The starting design was an 82-residue helical minibinder, modelled with its first two helices lying against a DUF905 domain-containing protein from Gammaproteobacteria.

Target sequence: MNEARAVLPDDTFTREQAEAVAAQYTNVVTEEGQGAHFRLVLLHEGFMTWWAWNFEQGSRGEINHAIKRYGIRKSQ

Starting design: SPERAERIERFMIEVIEDEQEDIREILEASGGSPAAKAQVYRRIDKISELVLNVTRRPPSPELKKVYGRFMRRAEEELERYQ

Binder helix 1 ran from the target's loop residue E45, across strand residues H44, F47, T49 and W50, to a target helix bearing H65, R69 and Y70. Helix 2 shared the strand surface, including W51, and reached the target's E56, Q57 and E62. All structures and binding effects here are model predictions, and experiments might show something different. Each variant was compared with its parent, the best design up to that point, and edited positions always belong to the binder.

The first variant, R7H+D18E, changed two charged residues in helix 1. R7 had formed a salt bridge with the target's E45, while D18 had paired with the target's R69 and hydrogen-bonded to Y70. Predicted binding was weaker, and the model could not place the variant reliably. Histidine is short and mostly neutral, and glutamate reaches farther than aspartate, so either edit could have upset a charge pair.

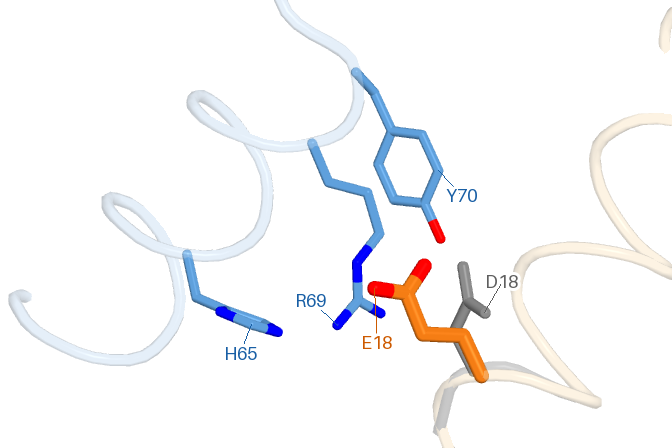
D18E near the target's H65, R69 and Y70, with the variant laid onto the parent's pose; in close-ups the old side chain is gray, the new one orange and target residues blue. These views use one predicted model apiece and draw its polar contacts as dashes; the text counts only contacts that most of the models share.

R7K altered only the arginine that lay against the target's E45. It underperformed in silico, with no dependable binding position. Since the positive charge was retained, the result suggests that arginine's reach or its broad, hydrogen-bonding guanidinium group mattered.

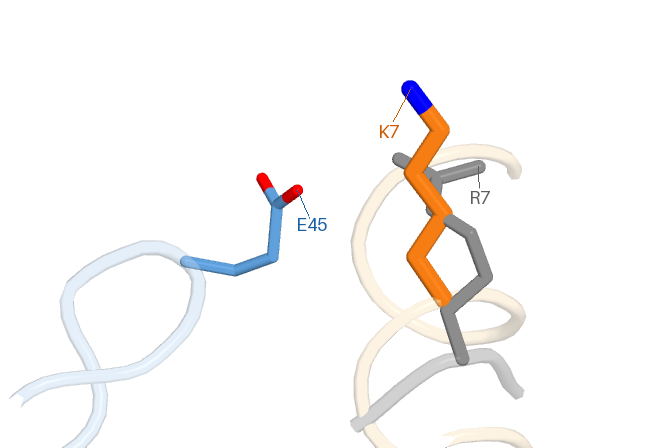
R7K beside the target's E45.

F11Q+R42F replaced a phenylalanine nestled among the target's H44, T49 and Y70, and a helix 2 arginine that hydrogen-bonded to the backbone of target Q57. The pair was predicted to bind worse, and its placement was uncertain. A polar amide may suit that partly aromatic patch poorly, and phenylalanine cannot donate a side-chain hydrogen bond, but the effects were not separated.

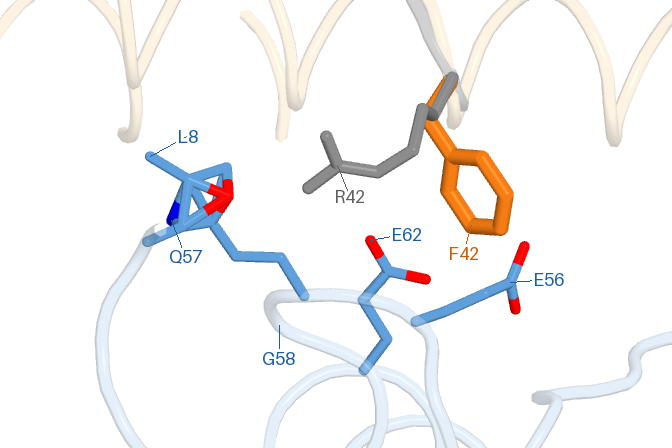
R42F near the target's E56, Q57, G58 and E62, with the variant laid onto the parent's pose.

V15A trimmed a helix 1 valine that rested against the target's Y70. The edit was predicted to diminish binding, and no convincing complex emerged. Alanine favors helices, but it probably left too little nonpolar surface to meet the tyrosine ring.

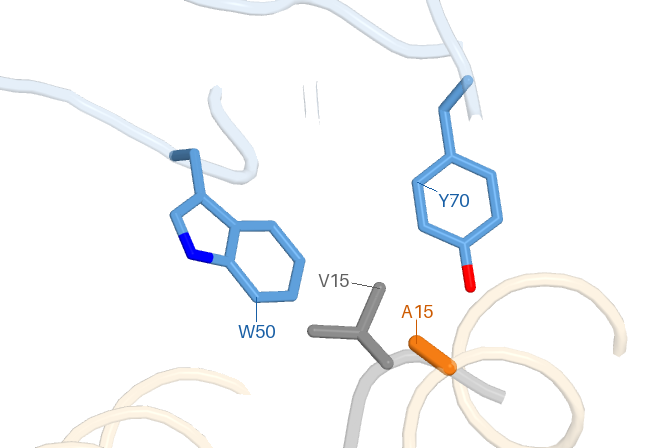
V15A near the target's W50 and Y70.

D18M put methionine in place of the aspartate that engaged the target's R69 and Y70. This variant was predicted to bind more weakly and lacked a trustworthy pose. Methionine could offer neither a negative charge to the arginine nor a good acceptor to the tyrosine, which likely accounts for the loss.

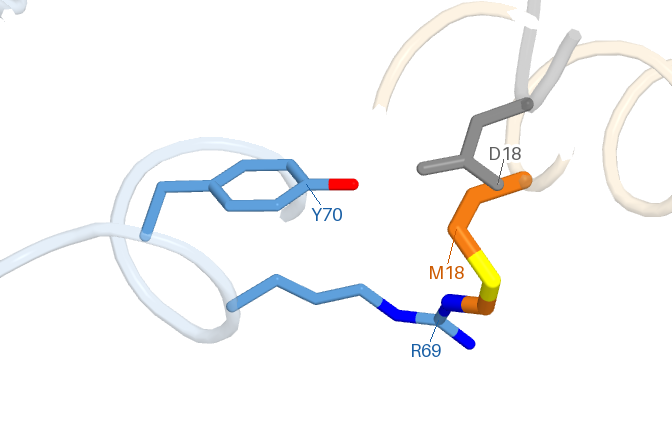
D18M beside the target's R69 and Y70.

D18E+L50F lengthened the same aspartate and enlarged a helix 2 leucine that sat on the target's F47 and T49. Predicted binding was weaker, again without a well-defined pose. The phenyl ring may have crowded the strand, or glutamate may have fitted poorly between R69 and Y70. D18E was never tested alone.

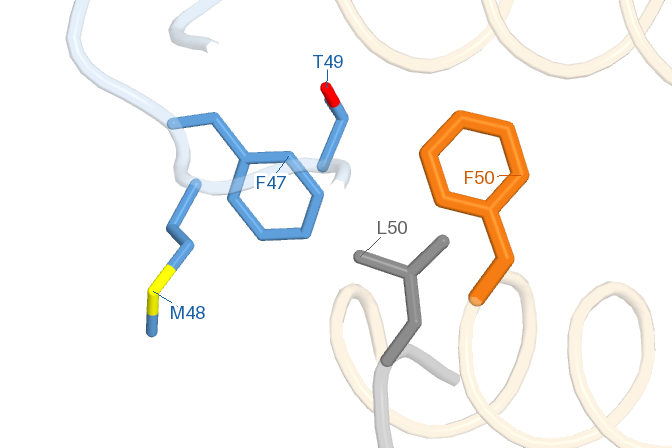
L50F over the target's F47, M48 and T49.

E14R+L52A reversed the charge of a helix 1 residue that only grazed the target's Y70, and shortened a helix 2 leucine with no lasting target contact. The variant was predicted to bind far better and became the parent. R14 now lay against Y70, while the binder's V54 lost contact with the target's F47. Arginine's long chain and flat, charged tip suit an aromatic ring, making it a plausible source of the gain, though L52A may have helped by changing how the binder's helices settled.

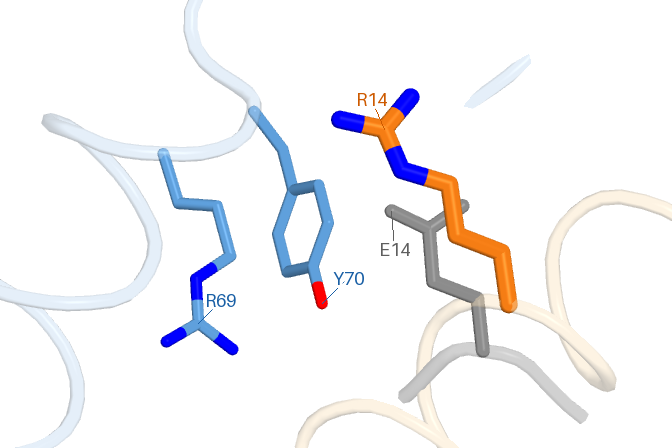
E14R near the target's R69 and Y70.

R7L+V15S replaced both the arginine paired with the target's E45 and the valine touching the target's Y70. Predicted binding was much weaker, and the model found no reliable arrangement. Leucine cannot form a salt bridge, and serine is small and polar, so both edits plausibly hurt, in line with the earlier single edits at these positions.

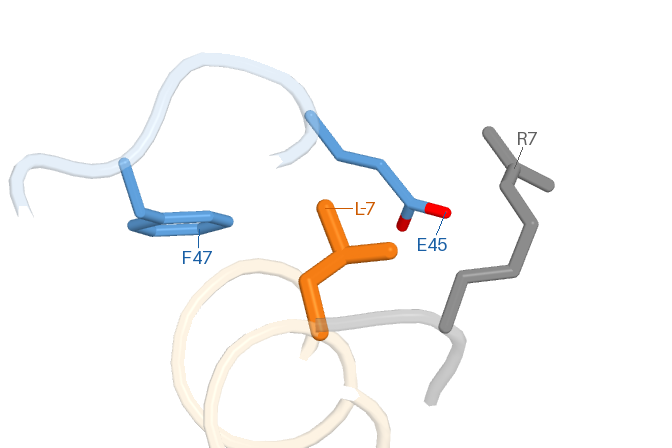
R7L near the target's E45 and F47.

F11Q+M12L changed neighbors in helix 1, where F11 contacted the target's H44, T49 and Y70 and M12 leaned on the target's F47. It underperformed by a wide margin in silico and could not be docked with confidence. Glutamine's polarity was a likely cause, although branched leucine may also have fitted F47 less well than flexible methionine.

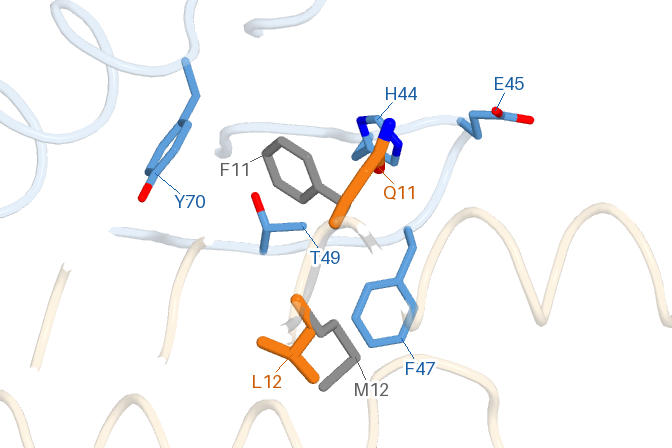
F11Q+M12L near the target's H44, F47, T49 and Y70, with the variant laid onto the parent's pose.

F11Q+F70D combined the same interface edit with one at the binder's own F70, a helix 3 residue that had no persistent contact with the target. The variant was predicted to bind far worse, and its pose was unresolved. Besides the lost nonpolar contact at position 11, aspartate might have destabilized helix 3, since it is a poor helix former and cannot replace a ring's packing.

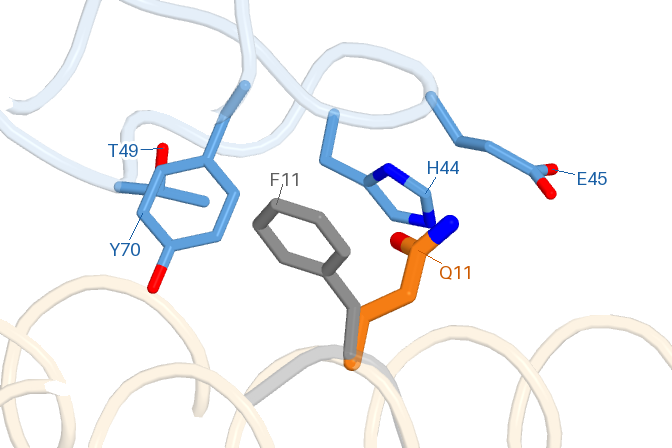
F11Q near the target's H44, T49 and Y70, with the variant laid onto the parent's pose.

F11Q+R42F was then applied to this parent, in which F11 kept its original contacts but R42 touched the target's G58 and formed a salt bridge with E62. The edits were predicted to diminish binding sharply, leaving no credible pose. Phenylalanine could not have maintained that charge pair. Every variant containing F11Q had fared poorly, which casts suspicion on glutamine without isolating it.

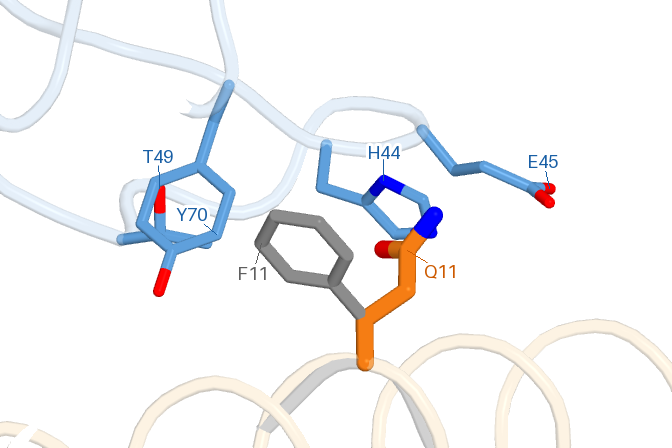
F11Q among the target's H44, E45, T49 and Y70, with the variant laid onto the parent's pose.

F11L, on its own, exchanged the ring lying among the target's H44, T49 and Y70 for a smaller aliphatic side chain. Predicted binding was much stronger, and the edit was carried forward. L11 kept H44 and T49 but no longer touched Y70 in this model. In helix 2, R43 and I47 gained contact with the target's W50, while R42 lost its salt bridge to E62. Leucine may have let the binder settle closer to the strand while keeping position 11 nonpolar.

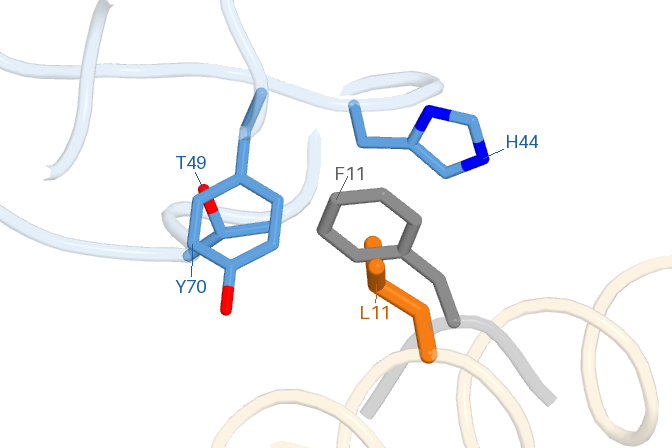
F11L beside the target's H44, T49 and Y70.

E19Q+M71L neutralized a helix 1 glutamate lying against the target's W50 and replaced a helix 3 methionine that had no regular target contact. The pair was predicted to boost binding and gave the new parent. Q19 stayed on W50 and L71 remained off the interface. The binder's R14 gained a hydrogen bond to the backbone of target R69, and its R43 left W50. A neutral amide is probably easier to bury against tryptophan than a carboxylate, but an indirect contribution from L71 cannot be excluded.

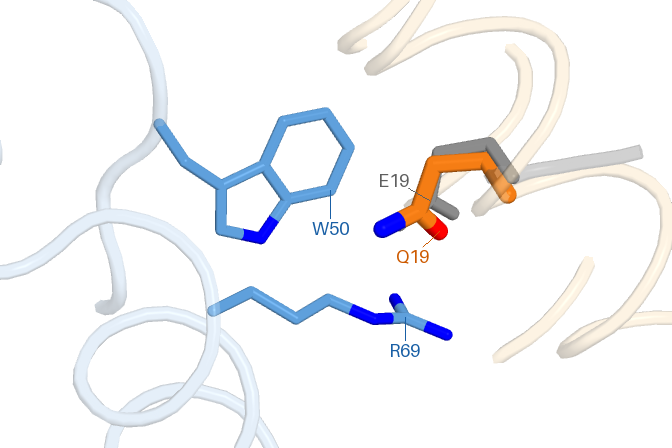
E19Q near the target's W50 and R69.

R4K changed an arginine near the start of helix 1 that touched the target's E45 and hydrogen-bonded to its backbone. Predicted binding was essentially unchanged, so the parent was retained. K4 preserved both interactions and also reached the target's F47. Unlike position 7, this site seemed content with either long, basic donor.

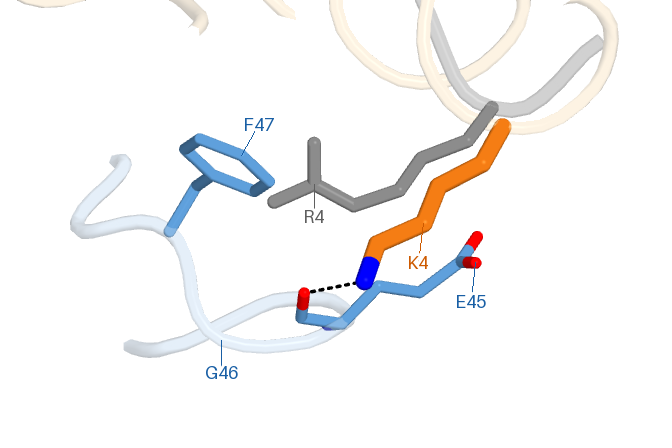
R4K beside the target's E45, G46 and F47.

L11F+Q19E restored two starting residues. In the parent, L11 touched the target's H44, T49 and now Y70 as well, and Q19 lay against the target's W50. The variant was predicted to bind much more weakly. F11 met the same residues as leucine, but E19 only brushed W50. The binder's R14 lost its hydrogen bond to the R69 backbone, and its R42 lost contact with the target's E56, including a salt bridge. This agreed with the earlier benefit of leucine and suggested that the fit at position 11 mattered more than which neighbors it touched. The returning charge at 19 may have added to the loss.

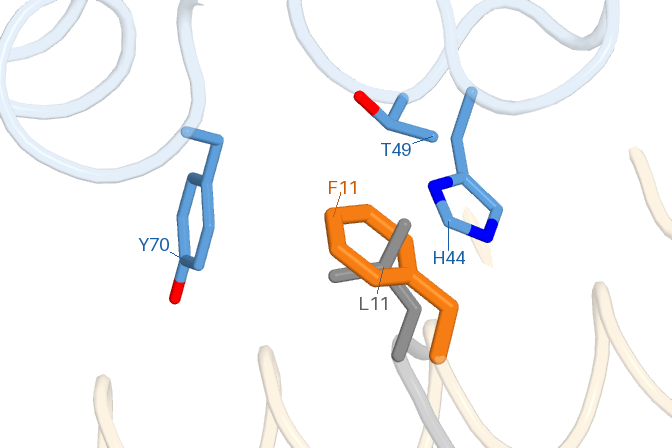
L11F among the target's H44, T49 and Y70.

D18K+R42Y reversed the charge facing the target's R69 and Y70, and replaced the arginine that now paired with the target's E56 and hydrogen-bonded to the Q57 backbone. Predicted binding was far weaker, with no secure placement. Lysine would be expected to repel R69, and tyrosine could not supply a positive charge for E56, so either could have been responsible.

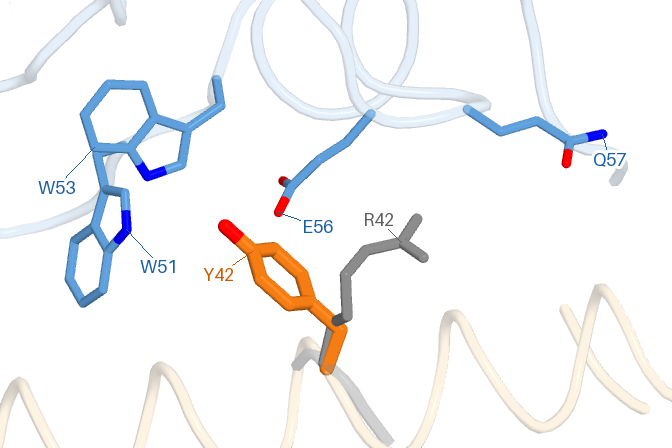
R42Y near the target's W51, W53, E56 and Q57, with the variant laid onto the parent's pose.

A35L+Q39K altered the edge of the interface on helix 2, where A35 skimmed the target's Q57 and Q39 lightly touched Q57, G58 and E62. It performed about as well as the parent in silico and was not kept. L35 made fuller contact with Q57, while K39 only glanced off the target's D11, Q57 and G58. The binder's R43 gained a salt bridge to E62, but its R42 lost some contact with E56 and its bond to the Q57 backbone. The gains and losses may have cancelled.

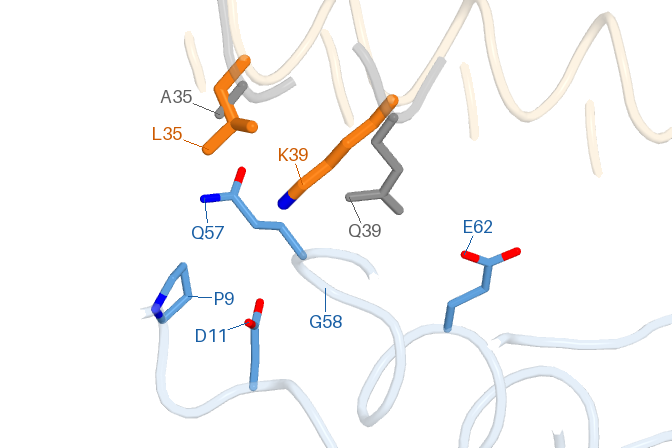
A35L+Q39K near the target's D11, Q57, G58 and E62.

D22N+E25A removed two negative charges from helix 1. D22 had formed a salt bridge with the target's R69, whereas E25 had no sustained target contact. The variant was predicted to bind worse. N22 hydrogen-bonded to the target's H65 instead, and the binder's R14 lost its bond to the R69 backbone. Although the binder's K46 gained a salt bridge to the target's E56, this apparently did not repay the losses around R69. Any role of E25A remained unresolved.

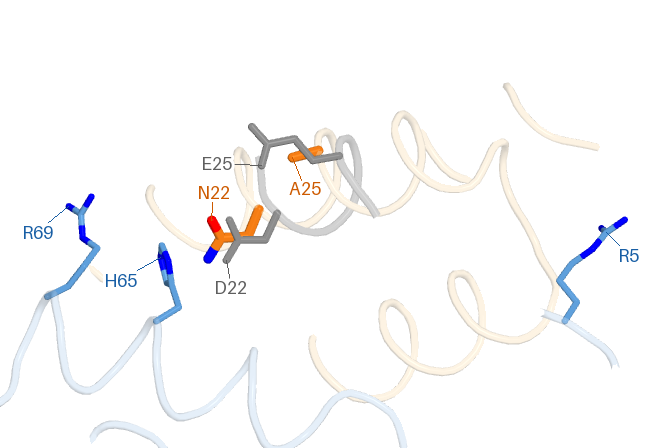
D22N+E25A with the target's R5, H65 and R69.

The best design overall was therefore the parent carrying F11L+E14R+E19Q+L52A+M71L. It was predicted to bind far more tightly than the starting design, and its interface was modelled with confidence.

Final design: SPERAERIERLMIRVIEDQQEDIREILEASGGSPAAKAQVYRRIDKISELVANVTRRPPSPELKKVYGRFLRRAEEELERYQ

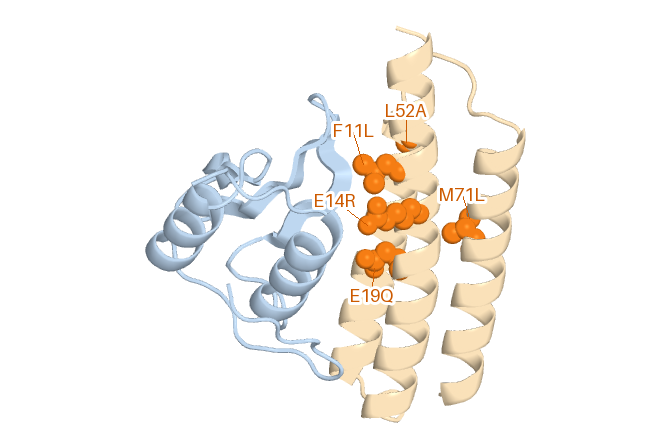
The whole final complex, with the target in pale blue, the binder in pale orange and side chains that differ from the start as orange spheres.

For this target, the predictions favored a nonpolar center bordered by matched charges. In the center, binder I8 and M12 covered the target's F47, V15 met W50 and Y70, and I47 and L50 lay on the strand, with E49 against W51. Position 11, facing the target's H44, T49 and Y70, did best with leucine, the only gain traced to a single edit. Neutral Q19 against the target's W50 and R14 against its Y70 were also favored, though each arrived with a second edit away from the interface.

Around that center, the predictions favored arginine at binder position 7 for the target's E45, either arginine or lysine at 4, and aspartates at 18 and 22 for the target's R69. On helix 2, R42 and K46 supplied positive charge to the target's E56 and E62, with K46 also bonding to the W51 backbone, though K46 was never varied. The clearest things to avoid were shrinking V15, swapping R7 for lysine and making position 18 nonpolar. Glutamine at 11, glutamate or lysine at 18, asparagine at 22 and aromatic residues at 42 or 50 also looked unfavorable, but only on the evidence of paired edits.